# Reading the interface between a minibinder and an ester cyclase

A tryptophan on a strand of the target, an ester cyclase from Micrococcaceae, lends its broad aromatic ring to the binding site. Elsewhere in the site, helices and loops supply a mix of hydrophobic and charged side chains.

Target sequence: MPITASTEQLEQEQLNHDLLLRALSHQGHEAALKALDTYYAPGFVRHGDKADYNRDQLREGLTRLYRGFPDLARTHSDVMVQGDRAAYRWEARGTHLGDYLGVRATRQAVLARGLVMCRFADGRIVEEWASWNKASLLHDLGIIPLGREEGK

Starting minibinder, 94 residues: SRLKEIVDFMNSAFWDAKAEVSEFTDEEKDLFRAMRRYHIQFMLLLLDFPAAGGGYNKDTGEFNLTPEEKEEAEELYEELRELYEELMELRRRR

Backbone model:
């Protein structure tokens, strides 16, 4: 028995995919803030590892990030959309040139990677589940040793 | 504020000790490794918990933590402070 999505379902998935690509296509602090306001719903929630974040909290998090890493650049890949959901991988690179979480600039290059699943409603992103490798960031900042570095 | 004092101490104690670790005895290195474990937990606390009710306060430059997050921060502060004092005592005696 064939399984097919309706024409309306396929068109909505394309709209969701296009929306997500626009939401992710930005560089710099001001563009990131504008993308939050444009593509994310006022009642948006991000589910992190141990806590939920609303849109205002994400805005403040971006401010902290760009203060610490003014050259922060993100790339996104492996975007998959089905129904009212999408998933993607992201990678972020920057240089620790400002204060971040009370840590004075170390001038170290940093790399972080993560995964996101999100949900769409009414032409906006309304909810997301995010996970990322915090240990990699803390290692790049000189806070965590990895492997053989632990003895030192 | 109290949180700013904790943030400043946790970072300064860790980085001061790290800067001298090559001159530490094995006992002093063990203390430093224990300090580092608490410093890591503290940094993860700042990364993992949004400041409930508004996060970073741009008018005061402070992190807004929930009462539970503040209690955890105090506990991590006390643990690292005790280790740092022990480390400094060992260093003074030699």
């Amino acid at each position: 028995m064939p399984i097919t999505a309706s024409t309306e379902q396929l068109e909505q998935e394309q709209l969701n995919h296009d929306l997500l690509l626009r939401a992710l296509s930005h560089q710099g602090h001001e563009a990131a803030l504008k993308a939050l306001d444009t593509y994310y719903a006022p009642g948006f929630v991000r589910h992190g590892d141990k806590a939920d974040y609303n849109r205002d909290q994400l805005r403040e998090g971006l401010t902290r990030l760009y203060r610490g890493f003014p050259d922060l650049a993100r790339t996104h890949s492996d975007v998959m959309v089905q129904g009212d959901r999408a998933a993607y991988r992201w990678e972020a690179r920057g240089t620790h040139l400002g204060d971040y979480l009370g840590v004075r600039a170390t001038r170290q290059a940093v790399l972080a990677r993560g995964l996101v699943m999100c949900r769409f409603a009414d032409g906006r992103i309304v909810e997301e589940w995010a996970s990322w490798n915090k240990a990699s960031l803390l290692h790049d900042l000189g806070i965590i040793p990895l492997g053989r570095e632990e003895g030192k | 504020s109290r949180l700013k004092e904790i943030v400043d101490f946790m970072n300064s104690a860790f980085w001061d000790a790290k800067a001298e670790v090559s001159e530490f005895t094995d006992e002093e290195k063990d203390l430093f490794r224990a300090m580092r474990r608490y410093h890591i937990q503290f940094m993860l606390l700042l990364l993992d918990f949004p400041a409930a009710g508004g996060g970073y306060n741009k008018d005061t430059g402070e992190f807004n933590l929930t009462p539970e997050e503040k209690e955890e921060a105090e506990e991590l502060y006390e643990e690292l402070r005790e280790l740092y004092e022990e480390l400094m005592e060992l260093r003074r005696r030699r």

Every structure and every shift in binding described here is computed from a model of the interface, and none is measured.

The binder meets the target with helix 1, helix 2 and the long loop that follows them. Each step makes one change to the working design, the best variant so far.

## Where helix 2 meets the loop

Step 1. Where does L47→F belong: stronger binder, weaker binder or no change?

Prediction: Weaker binder. Early in the loop, binder L47 nestles among target Y100, L101, W132, K134 and L138. Phenylalanine reaches target L137 but gives up Y100, and binder R33 and D48 lose some packing. The ring is hydrophobic too, so its shape is the likely problem. Leucine stays.

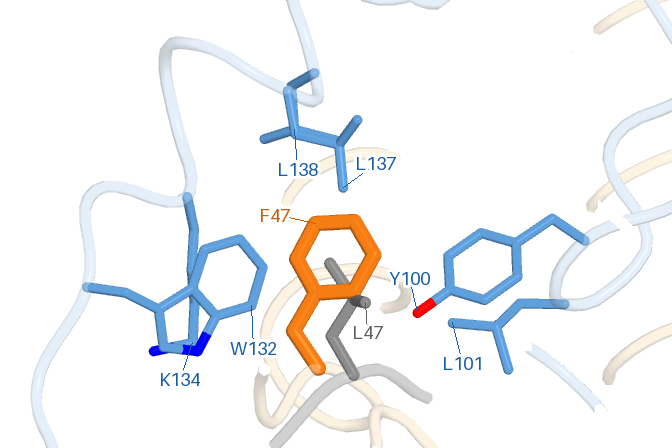
L47→F, with the old side chain gray, the new one orange and target residues, including Y100, W132 and L137, blue. These views use one predicted model apiece and draw its polar contacts as dashes; some don't hold up in repeat predictions, and the text doesn't count them.

Step 2. Frankly, is M43→R bad news for binding?

Prediction: Yes, modelled binding suffers badly. From helix 2, binder M43 lies against target L101, V103, L138 and I143. With arginine, the model cannot place the binder reliably. Burying a charge in such an oily patch is probably costly, and methionine stays.

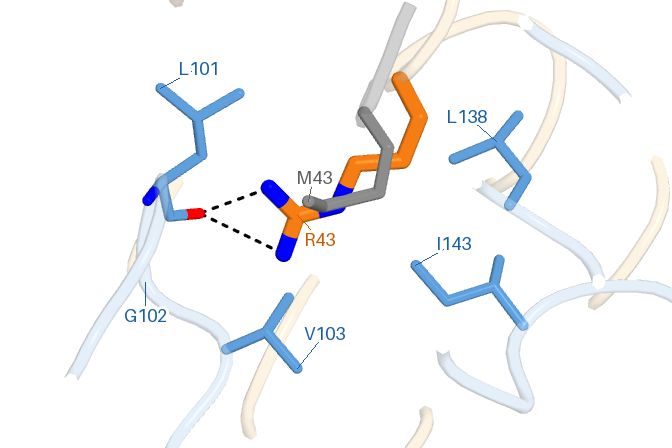
M43→R beside target L101, V103, L138 and I143.

Step 3. Would you expect the F49→D variant to bind less well than the working design?

Prediction: No, better binding is expected. Binder F49, in the loop, only grazes target A51 and Y53. Aspartate settles against target Y53 and R46 and forms a salt bridge with the arginine, a plausible source of the gain. Binder D48 also rearranges its contacts, and binder E69 pairs with target K50. The change enters the working design.

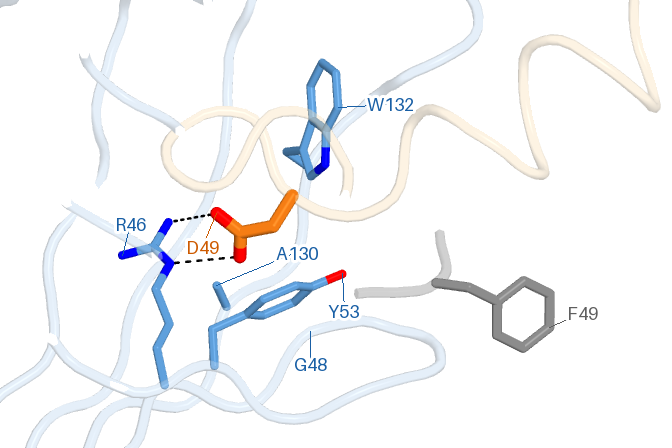
F49→D near target R46 and Y53, with the old binder laid onto the new pose.

Step 4. Would D48→P be a move backward for this binder?

Prediction: Yes, computed binding worsens. Binder D48 now fits along target G48, D49, K50 and Y53, hydrogen bonding to Y53 and to the backbone of target D49 and K50. Proline has no polar side chain to do this and keeps only a backbone hydrogen bond to target W132. The bridge from binder E69 to target K50 also goes. Aspartate stays.

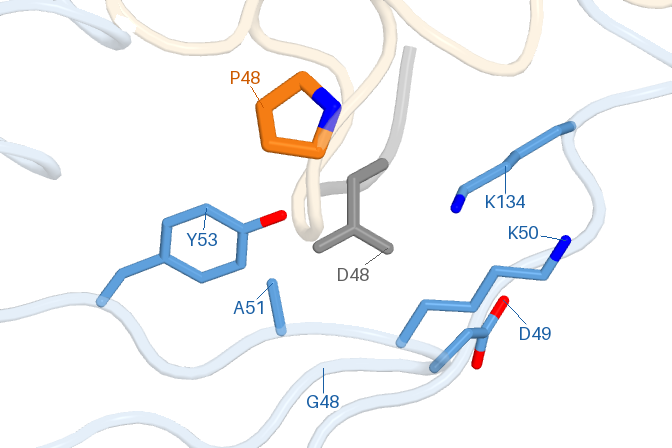
D48→P beside target D49, K50 and Y53.

Step 5. Judge the P50→V variant: does binding drop?

Prediction: No, it holds steady in the model. In the loop, binder P50 rests on target W90 and W132. Valine keeps W132 and exchanges W90 for target L65, while binder M43, L46 and D48 shed some packing. One compact nonpolar side chain seems able to stand in for another, but without a gain, proline stays.

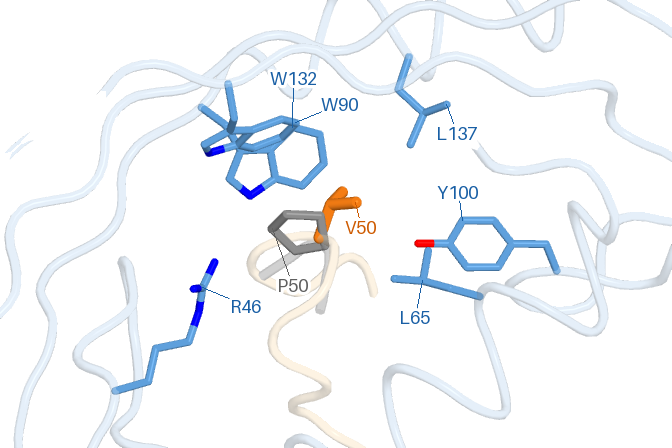
P50→V among target L65, W90 and W132.

## Along helix 2 and into the loop

Step 6. How would you sort K29→Y: stronger, weaker or unchanged?

Prediction: Essentially unchanged. Binder K29, on helix 2, has no lasting contact with the target. Tyrosine hydrogen bonds to target E149 and leans on K152. Both lie at the target's chain end, where flexibility may make new contacts worth little. The change is set aside.

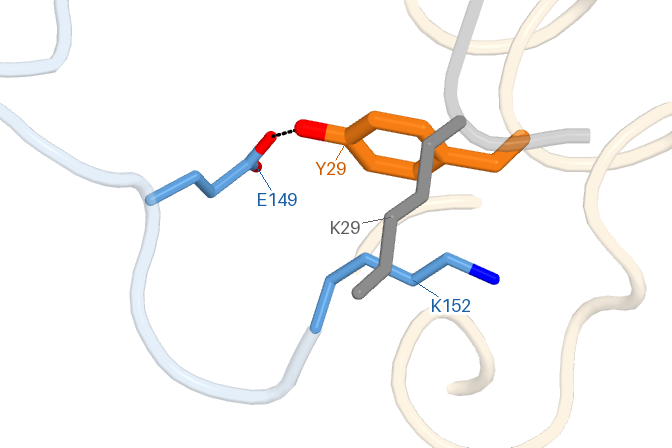
K29→Y with target E149 and K152.

Step 7. Plainly put, is D48→L bad news?

Prediction: Yes, expected binding falls sharply. Leucine resembles aspartate in outline, but its side chain cannot hydrogen bond, and it merely brushes target D49, Y53 and K134. Binder E69 again loses target K50. The polar bonds of binder D48 apparently outweigh any repulsion from nearby target D49, and it stays.

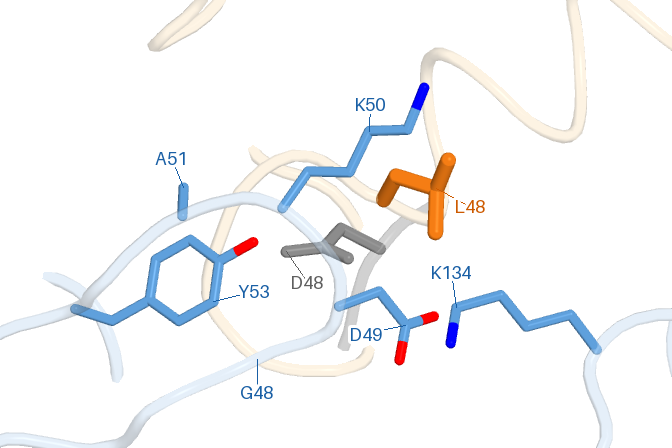
D48→L near target D49, K50, Y53 and K134.

Step 8. Should you anticipate weaker binding from R36→V?

Prediction: Yes, weaker binding is anticipated. Binder R36 extends from helix 2 to lie on target P145, whereas valine only skims target I143. A new hydrogen bond from binder K18 to the backbone of target G142 does not appear to make up for the lost reach. Arginine stays.

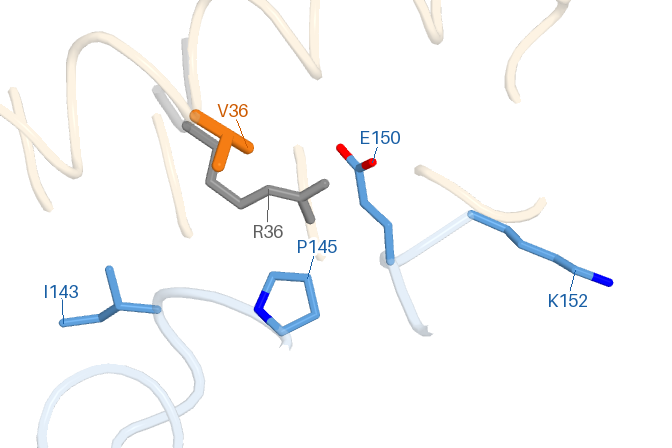
R36→V with target I143, P145 and E150.

Step 9. Would D48→G set this binder back?

Prediction: Yes, modelled binding worsens. Glycine removes the hydrogen-bonding side chain and leaves faint contact with target Y53 and K134. Binder K58 gains contact with target D99, but binder L47 and F63 lose packing and the E69 bridge breaks. Proline, leucine and glycine all lack the carboxylate, which suggests that this group is what matters. Aspartate stays.

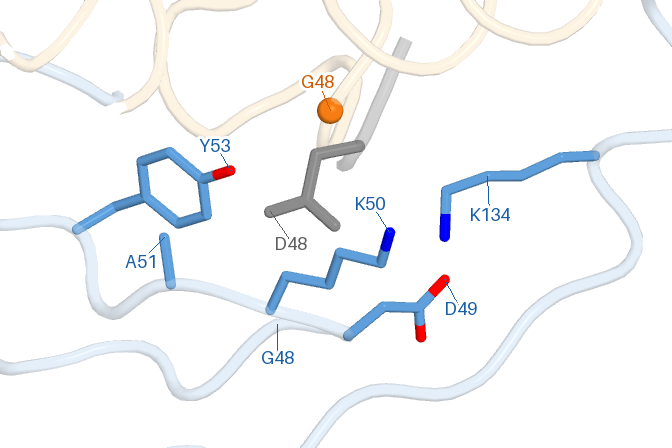
D48→G alongside target K50, Y53 and K134.

Step 10. Weigh up L47→V: does binding fall?

Prediction: Yes, it falls in the model. The shorter valine still meets target L101, W132 and K134 but misses Y100 and L138, and binder L44, D48 and E69 lose contacts too. Together with phenylalanine, this points to a pocket suited to leucine's size and shape. Leucine is retained.

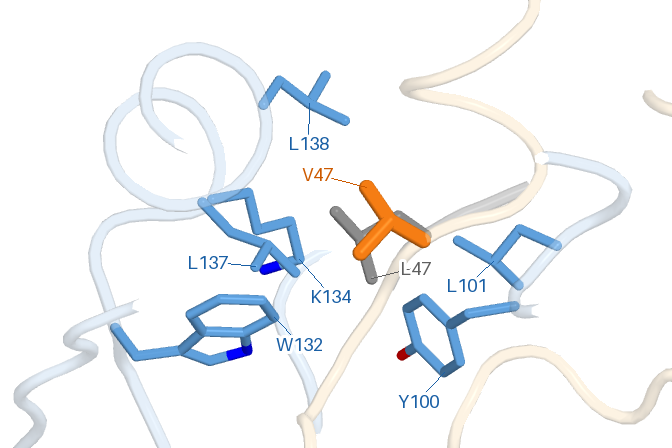
L47→V among target Y100, L101, W132 and L138.

Step 11. Which bin takes M43→F: stronger binder, weaker binder or no change?

Prediction: A much weaker binder. No dependable bound arrangement emerges, so there are no new contacts to inspect. Since hydrophobic phenylalanine shares this result with arginine, charge cannot be the whole story. Methionine's slim, flexible chain may fit between target L101, V103, L138 and I143 where a rigid ring cannot. It remains in place.

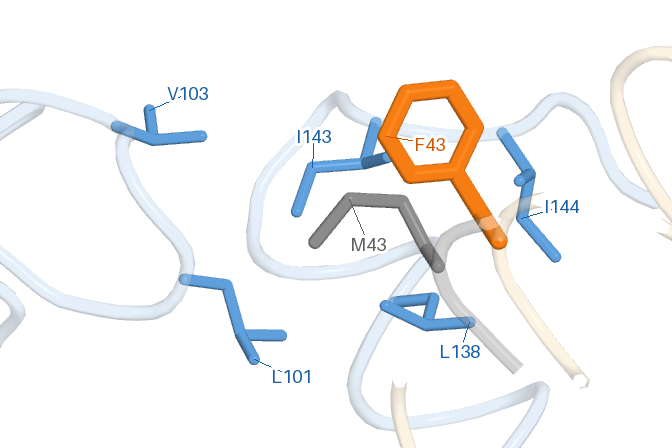
M43→F with target L101, V103, L138 and I143.

## Across both helices and farther along the loop

Step 12. Honestly, is L3→D bad news for binding?

Prediction: No, good news: computed binding rises. Neither residue makes steady contact with the target from this spot at the start of helix 1. In the loop, binder K58 gains a salt bridge to target D99 and binder Y56 meets target G102, while binder F63 leaves target L101. These shifts may contribute, but the contacts do not explain how the change produces them. It is carried forward.

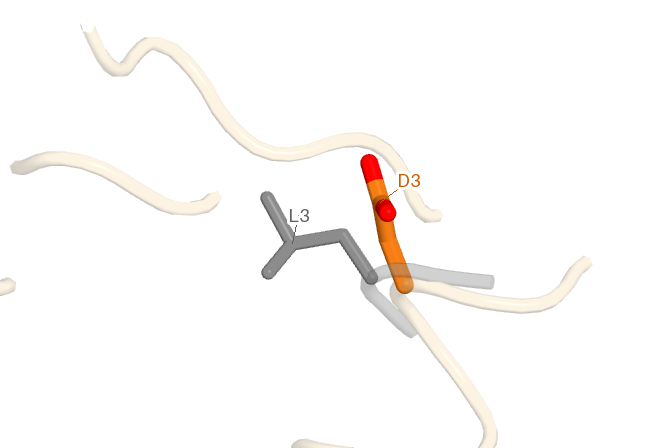
L3→D, with no target residue close enough to draw.

Step 13. Would you expect N57→D to weaken binding relative to the working design?

Prediction: No, comparable binding is expected. Binder N57, in the loop, hardly reaches target R64, while aspartate forms a salt bridge with it. The attraction may only just repay the cost of drawing both charges out of water. Asparagine stays.

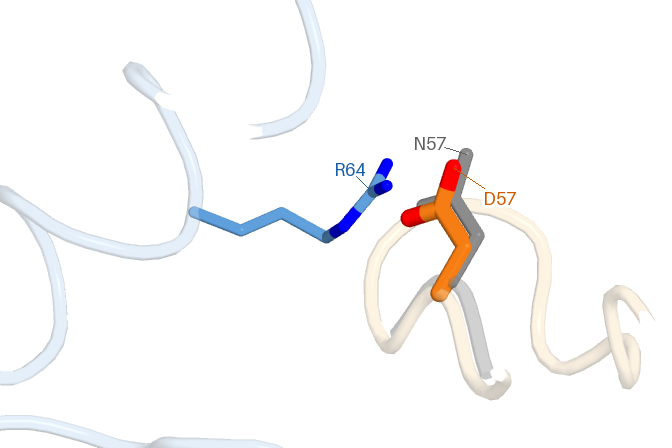
N57→D beside target R64.

Step 14. Would R36→N be a move backward?

Prediction: Yes, modelled binding worsens. By now binder R36 lies against target P145 and E150 and hydrogen bonds to the E150 backbone. Asparagine keeps P145 and bonds to the backbone of target I144 instead, while binder V21, F32 and R33 pick up target L146. Touching P145 thus seems insufficient, and arginine's length or charge may matter. It stays.

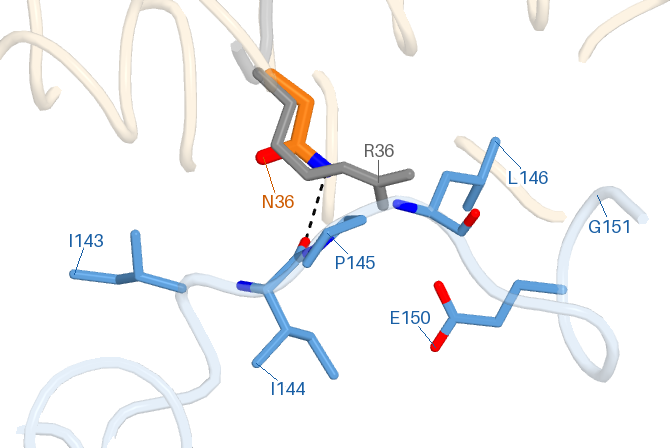
R36→N near target I144, P145, L146 and E150.

Step 15. Judge R36→A: does binding to the target drop?

Prediction: Yes, it is expected to drop. Alanine loses target P145 and E150 and finds no steady replacement. Valine, asparagine and alanine are all shorter than arginine and all neutral, so these variants cannot separate reach from charge. The working design keeps R36.

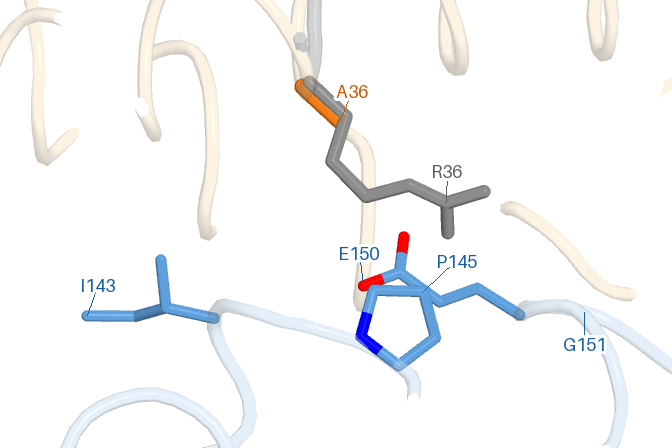
R36→A with target P145, E150 and G151.

Step 16. Where would you file F32→Y: stronger, weaker or unchanged?

Prediction: About unchanged. Binder F32, on helix 2, makes only glancing contact with target E150, and tyrosine makes none that lasts. There seems to be little to lose here, and the added hydroxyl finds no target partner. Phenylalanine stays.

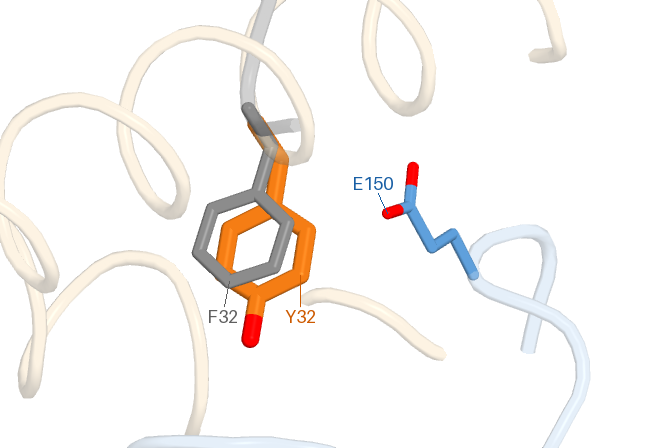
F32→Y near target E150.

Step 17. In plain terms, is G55→R bad news?

Prediction: No, good news: modelled binding improves. Binder G55, in the loop, scarcely meets target L101. Arginine lies along target K50, bringing like charges close. Meanwhile binder N11 and R36 gain hydrogen bonds to the backbone of target L101 and K152 respectively, and binder M43 gains packing against L101, though binder L44, L45 and A51 lose backbone hydrogen bonds. The new packing and wider adjustment may outweigh the repulsion. The change is kept.

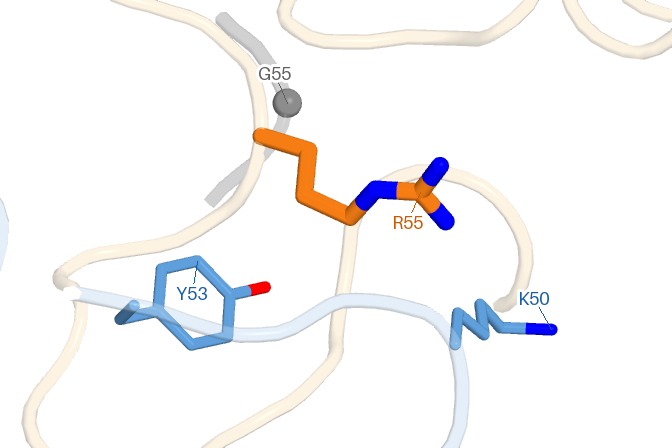
G55→R beside target K50 and Y53.

Step 18. Would you anticipate that R33→K binds less well than the working design?

Prediction: No, similar binding is anticipated. Binder R33, on helix 2, hydrogen bonds to the backbone of target G151. Lysine keeps the positive charge but only grazes target E150 and G151, suggesting that this bond contributes little. Arginine stays.

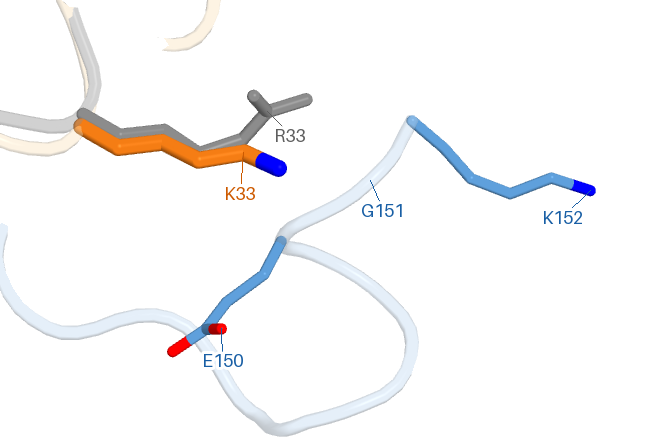
R33→K with target E150, G151 and K152.

## The whole interface

The best design of the series carries L3→D + F49→D + G55→R. It is predicted to bind far better than the start, with a confidently modelled interface.

Final sequence: SRDKEIVDFMNSAFWDAKAEVSEFTDEEKDLFRAMRRYHIQFMLLLLDDPAAGGRYNKDTGEFNLTPEEKEEAEELYEELRELYEELMELRRRR

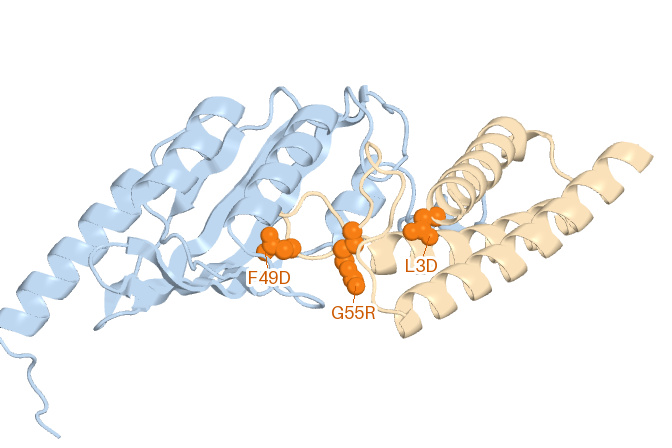
The whole final complex, with the target pale blue, the binder pale orange and the side chains that differ from the start as orange spheres.

The predictions favor a closely fitted hydrophobic core: methionine at binder position 43 against target L101, V103, L138 and I143, and leucine at 47 beside target Y100 and W132. Next to that core they favor aspartates, at 48 to hydrogen bond with the target's loop and at 49 to pair with target R46. At binder position 36 they prefer a long, positive arginine reaching target P145 and E150.

Aspartate at binder position 3 and arginine at 55 are also favored, for less certain reasons, while positions 29, 32, 33, 50 and 57 tolerate the alternatives tried. To preserve predicted binding, avoid a ring or a positive charge at 43, a bulkier or shorter residue at 47, loss of the carboxylate at 48, and a short neutral side chain at 36.